# Nanobody substitutions against an EfeO-type cupredoxin-like domain

The target is an EfeO-type cupredoxin-like domain-containing protein from Rhodospirillales.

Target sequence: MIRLSGAVMAAAVLSLSLSALPARAEEPTAVELTIKDHKFTPAEIHVPAGKPTVITIHNQDTTAEEFDSSALKVEKVVAGGGTGTVRLRPLGAGKYPFSGEYHADTAKGVVIAE

Starting nanobody, numbered sequentially rather than by an antibody scheme: QVQLVESGGGLVQTGGSLRLSCAASGRTSSIYAMGWFRQAPGKEREFVSSIKLRRGWTFYANSVKGRFTISRDNAKNTVYLQMNSLKAEDTAVYYCAAGLQRGDDAYYEDEFDYWGQGTQVTVSS

The two are predicted to dock like this:
């Protein structure tokens, strides 16, 4: 009686499909950033130079804020209580200041690519 | 609801210059970024240059930095790609692209929502 000849075939198929995807070759550096009391936490973000980055911004204040950086060449509004993302190209080594456009006196930070 | 029309492609000798234009029409007030990609035969389409229209921030692929310049005329909803010091490897179909999403880099292909039909640039030796 031919019971589980299909089980052997199924296992082989599954292992082949798992090895085919190159998703790890472009995996961006993931960064979490929080806005609270009109300040960014952490204020200093370290990322590898030459790799893409995704910053996820959690705004815990009730008012909107804008992640703004001429050095990074991005501007992103995040609603109060909301979450937003910023997708960055691979950066050269260096320091990239950013601020909260609506609260620039207190909401400050820097991305350090190295 | 956005249409992009490229112009200015053609045949040019190595070391020469060419200027591409891309005119946007339709609901252009929603365009946040415009840019250029190119595709040579047998190759994947690749990023060339882009500009964010609000702040005028520009981006360039490493292979074109110092040779190509992107610029804009917001009154005409038009961007330009000035291509200098052209090389054989610059031969490709050049596509204009427009993106609507603020906050992204205007660098990755999936950040652009509208595309032109492309214009051929051929660099002969």
């Amino acid at each position: 009686m031919i019971r589980l000849s299909g089980a052997v075939m199924a296992a082989a198929v599954l292992s082949l499909s798992l090895s085919a995807l190159p998703a790890r070759a472009e995996e961006p550096t993931a960064v979490e950033l929080t806005i609270k009391d009109h300040k960014f936490t952490p204020a200093e973000i370290h990322v590898p130079a030459g790799k893409p980055t995704v910053i996820t911004i959690h705004n815990q204040d009730t008012t909107a804020e804008e992640f703004d950086s001429s050095a990074l060449k991005v501007e992103k509004v995040v609603a109060g209580g909301g979450t937003g993302t910023v997708r960055l190209r691979p950066l050269g080594a260096g320091k990239y200041p950013f601020s909260g456009e609506y609260h620039a006196d207190t909401a400050k930070g820097v991305v350090i690519a190295e | 609801q956005v249409q992009l029309v490229e112009s200015g492609g053609g045949l040019v000798q190595t070391g020469g210059s060419l200027r591409l234009s891309c005119a946007a029409s339709g609901r252009t007030s929603s365009i946040y970024a415009m840019g250029w990609f190119r595709q040579a035969p047998g190759k994947e389409r690749e990023f060339v240059s882009s500009i964010k229209l609000r702040r005028g921030w520009t981006f360039y692929a490493n292979s074109v930095k110092g040779r190509f310049t992107i610029s804009r005329d917001n009154a005409k909803n038009t961007v330009y790609l000035q291509m200098n010091s052209l090389k054989a490897e610059d031969t490709a179909v050049y596509y204009c692209a427009a993106g609507l999403q603020r906050g992204d880099d205007a660098y990755y292909e999936d950040e652009f929502d509208y595309w032109g039909q492309g214009t051929q640039v051929t660099v002969s030796s």

All structures and binding effects described here are computed estimates, and none has been tested by experiment.

## R55V

What happens when valine replaces Arg55 in CDR2 of the starting nanobody?

Predicted affinity is lower. Arg55 forms salt bridges with the target's Asp68 and Glu75 and a hydrogen bond to its Ser70, whereas the short, uncharged valine only grazes Glu75. The binder's Tyr107 and Tyr108 pick up contacts elsewhere, but these apparently cannot replace a positive charge between acidic side chains. The starting design remains the current lead.

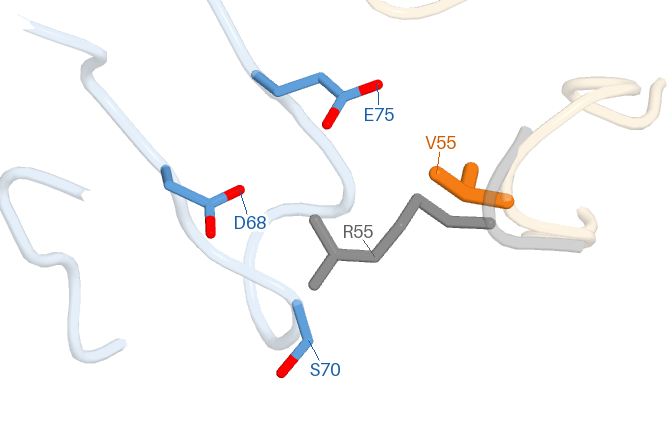
R55V is shown near target Asp68, Ser70 and Glu75, with the old side chain in gray, the new one in orange and target residues in blue. Only one of the repeated predictions is pictured each time, with dashes for its possible hydrogen bonds; the text goes by what most predictions agree on, which may be fewer bonds.

## R102K

How does lysine compare with Arg102 in CDR3?

Predicted affinity is essentially unchanged. Arginine lies against the target's Glu75, and lysine keeps that contact while adding a salt bridge to Glu66. Either long, positive side chain seems to suit these acidic neighbors, and the current lead keeps Arg102.

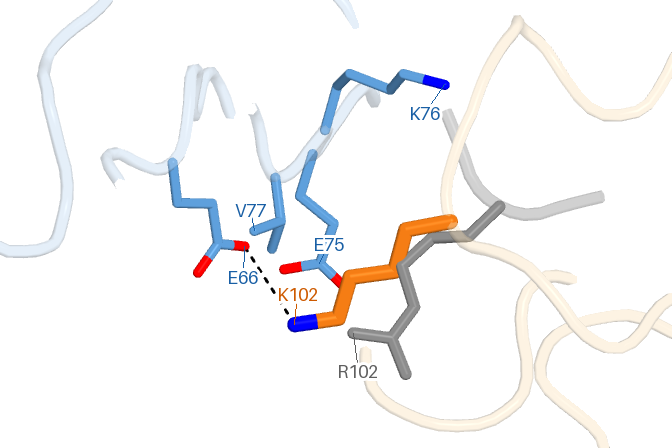
R102K is shown with target Glu66, Glu75, Lys76 and Val77.

## F59V/Y107L

What follows from making Phe59 in CDR2 and Tyr107 in CDR3 aliphatic?

The mutant is strongly disfavored by the calculation and is set aside. In the current lead, both rings rest against the target's Arg89, and Phe59 also meets Lys73. Smaller side chains may cover these long basic residues poorly, but the mutant has no reliable pose, and neither substitution can be blamed alone.

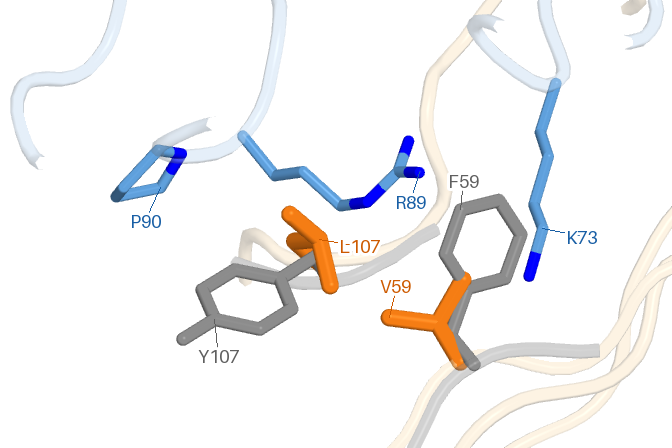
F59V/Y107L is shown with target Lys73, Arg89 and Pro90.

## R54Y/Y108D

How does the nanobody fare with tyrosine at 54 in CDR2 and aspartate at 108 in CDR3?

This pair is predicted to impair binding severely. It removes the salt bridge from Arg54 to the target's Glu75, along with the ring that Tyr108 lays against Arg87 and Arg89. Aspartate might seem a natural partner for those arginines, yet no dependable complex emerges. The separate effects are unknown, and both substitutions are dropped.

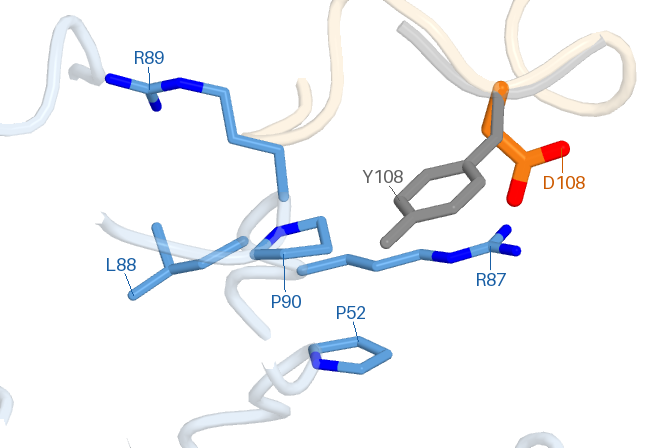
Y108D is shown near target Pro52, Arg87, Leu88, Arg89 and Pro90, with the mutant laid onto the earlier design's pose.

## Y32I

What does isoleucine do in place of Tyr32 in CDR1?

The calculation has no clear preference. Tyr32 hydrogen-bonds to the target's Glu75, while isoleucine makes no lasting target contact, and the binder's Tyr107 gains packing on Pro90. The hydrogen bond looks dispensable, perhaps because Glu75 has other partners. The current lead stays as it is.

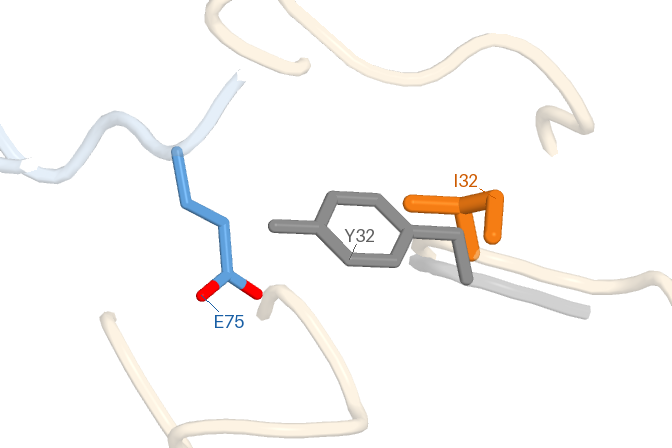
Y32I is shown with target Glu75.

## Y108L

Can leucine stand in for Tyr108 in CDR3?

Predicted affinity stays about level. Tyrosine packs against the target's Arg87 and Arg89, whereas leucine merely brushes Arg87. In this background the ring's packing seems to contribute little, though removing it brings no advantage, and Tyr108 is retained.

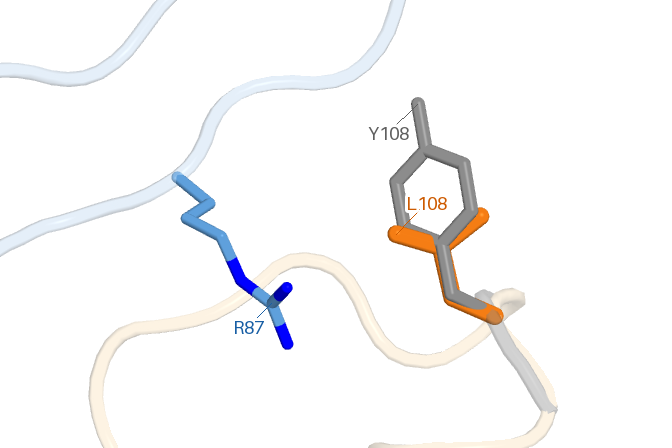
Y108L is shown near target Arg87, with the old binder laid onto the new pose.

## D105W

What is the effect of exchanging Asp105 in CDR3 for tryptophan?

The substitution is predicted to improve binding. Aspartate packs against the target's Leu88 and Arg89, pairs with the charge of Arg89 and hydrogen-bonds to its backbone. Tryptophan gives up those polar bonds and spreads across Arg87, Leu88, Arg89 and Pro90.

Nearby, the binder's Gly103 gains a backbone-to-backbone hydrogen bond with Arg87, while Tyr107 loses its packing on Arg89 and Tyr108 its packing on Arg87. The broader coverage and new backbone bond plausibly outweigh the lost charge pair. This mutant becomes the current lead.

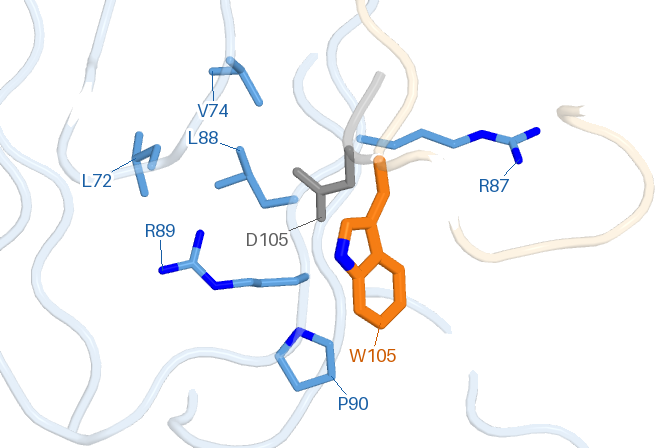
D105W is shown with target Leu72, Val74, Arg87, Leu88, Arg89 and Pro90.

## R55T/R102H

What if Arg55 in CDR2 becomes threonine and Arg102 in CDR3 becomes histidine?

Predicted affinity is much lower, so the current lead stands. In that design, Arg55 bridges the target's Asp68 and Glu75, and Arg102 bridges Glu66 and Glu75. Threonine is neutral and histidine mostly so, which probably leaves this acidic patch short of partners. The mutant cannot be placed with confidence, and each substitution's share is unresolved.

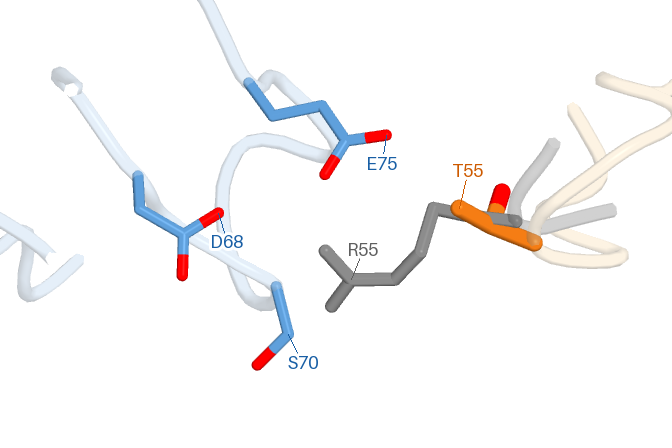
R55T is shown with target Asp68, Ser70 and Glu75.

## Y108F

What comes of removing the hydroxyl from Tyr108 in CDR3, with Trp105 present?

The calculation disfavors this mutant heavily. Tyrosine in the current lead makes only glancing contact with the target's Pro52 and Arg87, and phenylalanine actually packs against both. The contacts do not explain the drop, and the substitution is not kept.

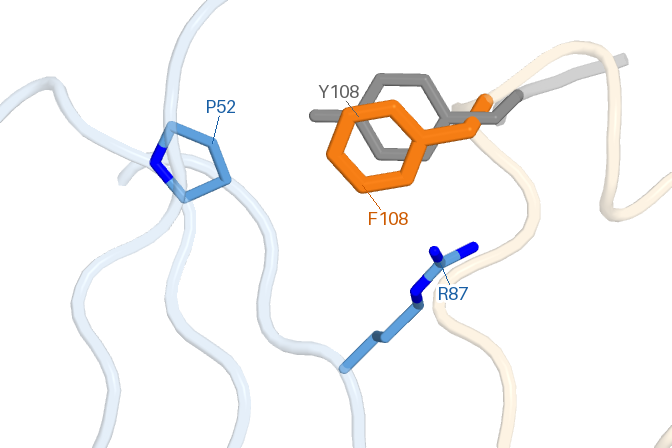
Y108F is shown with target Pro52 and Arg87.

## R55Y/G103W

How do aromatic residues perform at 55 in CDR2 and 103 in CDR3?

Together they are predicted to impair binding greatly, and neither is adopted. Tyrosine cannot reproduce the salt bridges from Arg55 to the target's Asp68 and Glu75. Tryptophan adds bulk where Gly103 bonds to the backbone of Arg87. Either could matter, and the model offers no trustworthy pose to distinguish them.

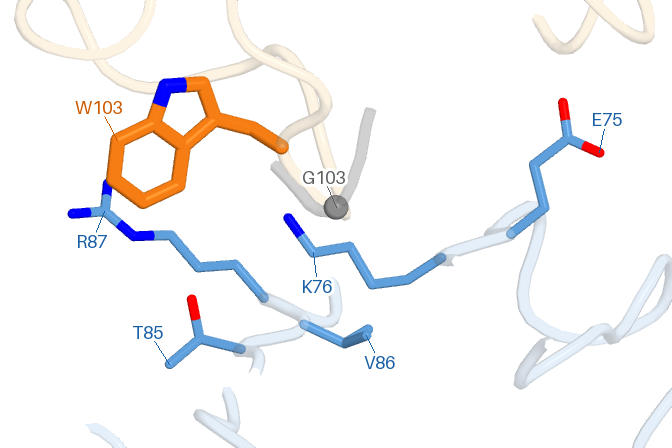
G103W is shown near target Glu75, Lys76, Thr85, Val86 and Arg87, with the mutant laid onto the earlier design's pose.

## R54K/W105F

What results from conservative substitutions at Arg54 in CDR2 and Trp105 in CDR3?

Predicted affinity falls sharply. Lysine preserves the salt bridge to the target's Glu75, and phenylalanine still covers Arg87, Leu88 and Arg89 but misses Pro90. Although the binder's Tyr108 regains packing on Arg87, Gly103 and Glu111 lose their bonds to that residue, and Trp57 leaves Ser70. These scattered losses suggest a shifted fit that cannot be assigned to one substitution. The current lead is unchanged.

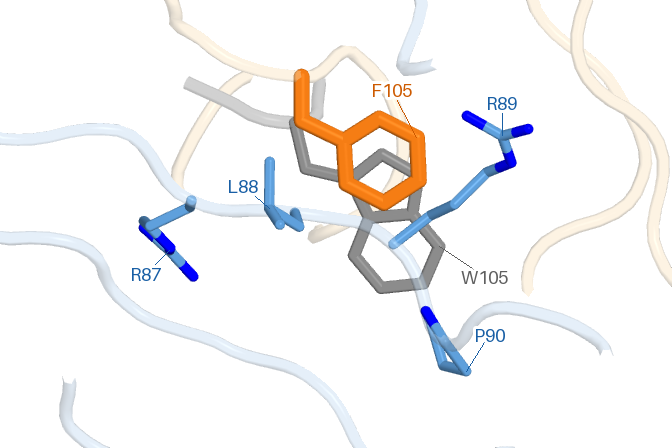
W105F is shown with target Arg87, Leu88, Arg89 and Pro90.

## G103L

What does leucine alone do at Gly103 in CDR3?

It is strongly disfavored by the calculation. The backbone hydrogen bond to the target's Arg87 disappears, and leucine finds no stable contact. The target's Pro90 also loses the binder's Trp105 and meets Tyr107 instead. Glycine may allow a loop shape that the Trp105 design depends on, and it stays.

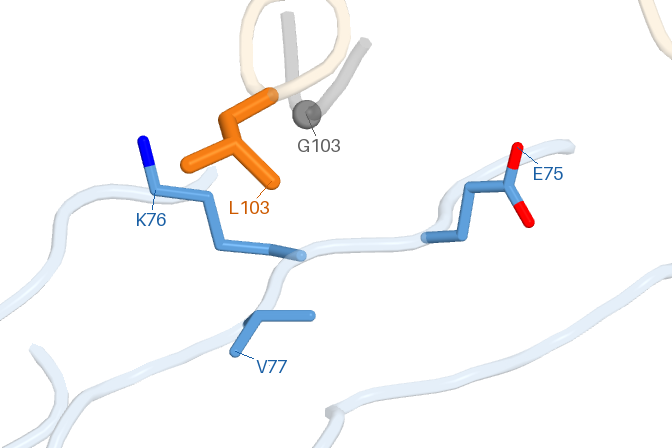
G103L is shown near target Glu75, Lys76 and Val77, with the old binder laid onto the new pose.

## R55N/D104S

How does the design respond to asparagine at 55 in CDR2 and serine at 104 in CDR3?

Predicted affinity is far lower, with no reliable pose, and the pair is discarded. Asp104 only skims the target's Arg87, whereas Arg55 engages Asp68, Ser70 and Glu75. Asparagine lacks arginine's reach and charge, making it the likelier cause, in keeping with R55V. A contribution from D104S cannot be excluded.

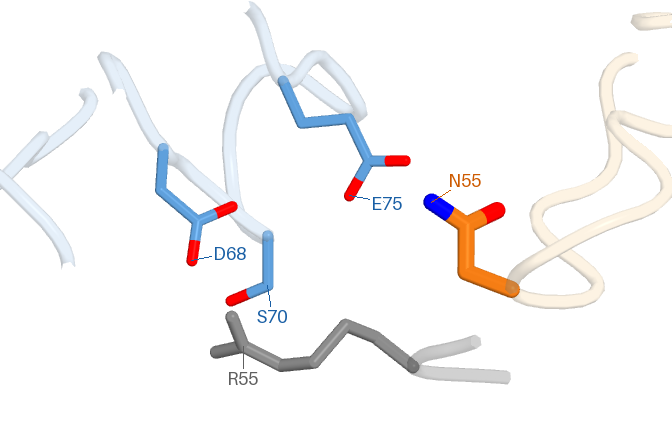
R55N is shown with target Asp68, Ser70 and Glu75.

## W105Q

What happens when glutamine takes the place of Trp105 in CDR3?

Predicted affinity is higher. Tryptophan covers the target from Arg87 to Pro90. Glutamine instead hydrogen-bonds to the backbone of Leu72, Lys73 and Arg89, and also bonds to and packs against the Arg89 side chain. The binder's Tyr107 now rests on Arg89 and Pro90, and Tyr108 on Arg87, while Gly103 and Glu111 lose contacts with Arg87.

An amide can both donate and accept hydrogen bonds, which may suit this exposed backbone better than aspartate or a ring does, while leaving room for the tyrosines. The Gln105 mutant becomes the current lead.

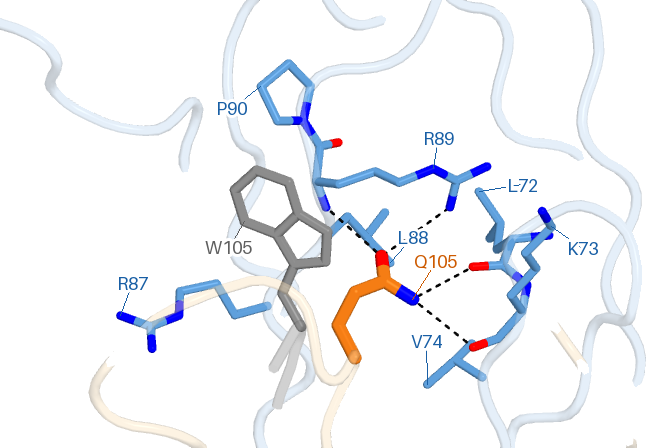
W105Q is shown with target Leu72, Lys73, Val74, Arg87, Leu88, Arg89 and Pro90.

## G103Y

How does tyrosine fare at Gly103 in CDR3, with Gln105 present?

The calculation rates it about equal to the current lead. Glycine now lies only loosely against the target's Val74, Glu75 and Lys76, and tyrosine packs on Glu75, Lys76 and Val77. In exchange, the binder's Arg102 loses Glu66 and its packing on Glu75, and Gln105 loses its bond to Leu72. Bulk is tolerated in this background, but gains and losses seem to cancel, so Gly103 remains.

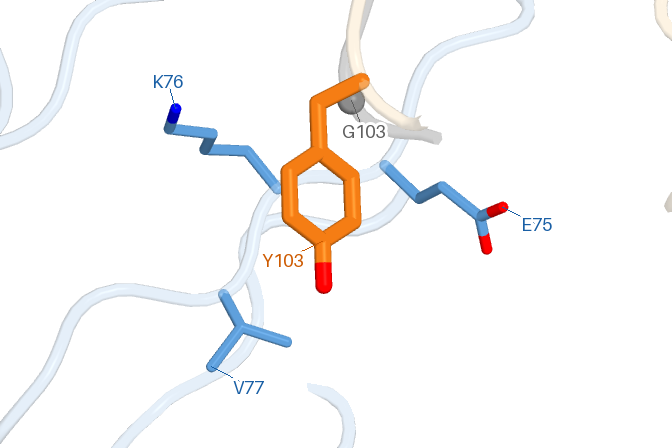
G103Y is shown with target Glu75, Lys76 and Val77.

## F59Q/Y108F

What does glutamine at 59 in CDR2 do together with phenylalanine at 108 in CDR3?

The combination is favored by the calculation and becomes the current lead. Gln59 keeps the packing of Phe59 on the target's Lys73 and replaces its packing on Arg89 with a hydrogen bond. Phe108 gives up tyrosine's bond to the Leu88 backbone, retains packing on Arg87, Leu88 and Arg89, and adds Pro52.

The backbone of the binder's framework Tyr60 also bonds to Arg89, and Gln105 gains packing on Val74. Hydrogen bonds from Arg55 to Ser70, and from Thr58 and Gln105 to Lys73, are lost. Better polar pairing around Arg89 may help, but neither substitution earns the credit alone. Y108F did poorly beside Trp105, so its effect may depend on its surroundings.

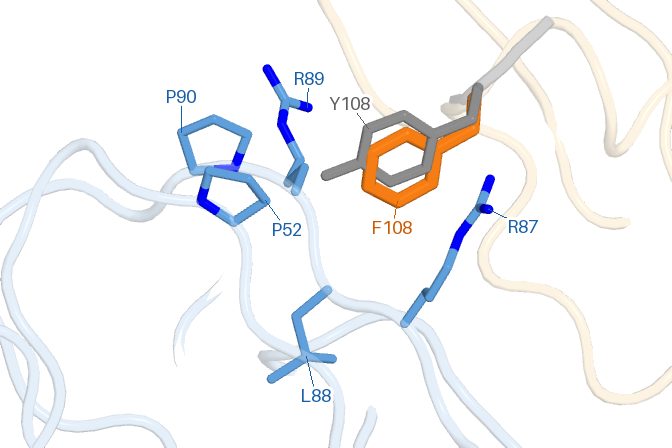
Y108F is shown with target Pro52, Arg87, Leu88, Arg89 and Pro90.

## D110Q

What changes when Asp110 in CDR3 becomes glutamine?

Predicted affinity hardly moves. Aspartate forms a salt bridge with the target's Arg87, and glutamine makes no persistent contact. The charge pair appears to add little, possibly because water competes for it. The current lead keeps Asp110.

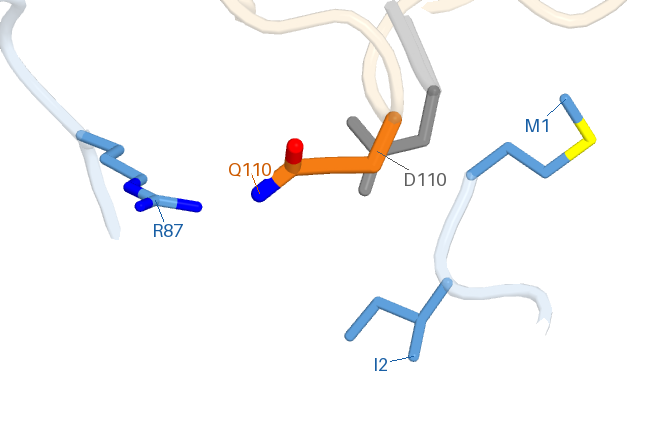
D110Q is shown with target Met1, Ile2 and Arg87.

## Y107E/D110E

How do glutamates at 107 and 110 in CDR3 compare with the current lead?

They are predicted to impair binding substantially and are not carried forward. Glu107 trades tyrosine's packing on the target's Arg89 and Pro90 for a salt bridge to Arg89, while Glu110 fails to keep the bridge to Arg87. The binder's Thr58 regains its bond to Lys73, but Gln59 loses Lys73, and Gln105 loses Val74 and the Arg89 backbone. Since D110Q was tolerated, the missing ring is the likelier cause, though it is not tested alone.

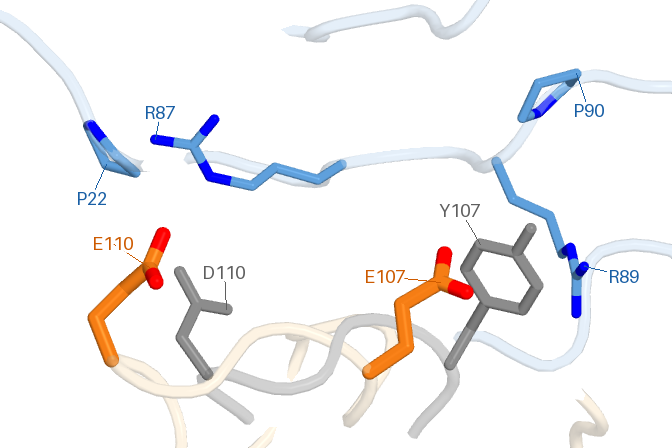
Y107E/D110E is shown with target Pro22, Arg87, Arg89 and Pro90.

## What this target wants from a binder

The best design overall carries F59Q/D105Q/Y108F. Its predicted affinity is much higher than that of the starting nanobody, and its interface is modeled with confidence.

Final sequence: QVQLVESGGGLVQTGGSLRLSCAASGRTSSIYAMGWFRQAPGKEREFVSSIKLRRGWTQYANSVKGRFTISRDNAKNTVYLQMNSLKAEDTAVYYCAAGLQRGDQAYFEDEFDYWGQGTQVTVSS

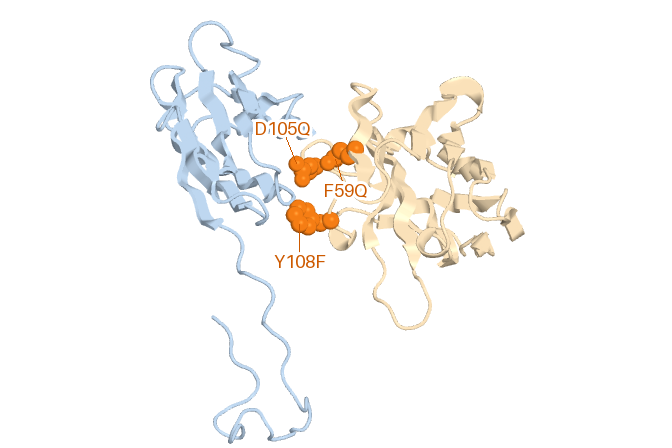
The final complex is shown with the target in pale blue, the binder in pale orange and side chains that differ from the start as orange spheres.

At the target's acidic patch of Glu66, Asp68 and Glu75, the predictions favor long, positive side chains. The binder's Arg55 has the clearest support, since every mutant lacking it fares worse. Arg54 and Arg102 add salt bridges, and lysine serves equally well at 102. Alongside them, the binder's Trp57 covers the target's Ser69, Ser70 and Lys73 through Glu75, and Lys52 bonds to the Lys73 backbone, although neither position is varied.

Around the target's Arg87 to Pro90, the predictions favor neutral hydrogen bonding and aromatic packing. Glutamine is the best residue tried at binder position 105, where it links the backbones of target Leu72 and Arg89. Gln59 and Phe108 are favored as a pair, with Tyr107 covering Arg89 and Pro90. The polar contacts of the binder's Tyr32 and Asp110 appear optional.

The calculations argue against removing the charge at 55, giving up the ring at 107 (tested only in pairs), or adding acids simply because the target presents arginines. Enlarging Gly103 brings no predicted gain, and substitutions at 103 and 108 are best reassessed whenever their neighbors change.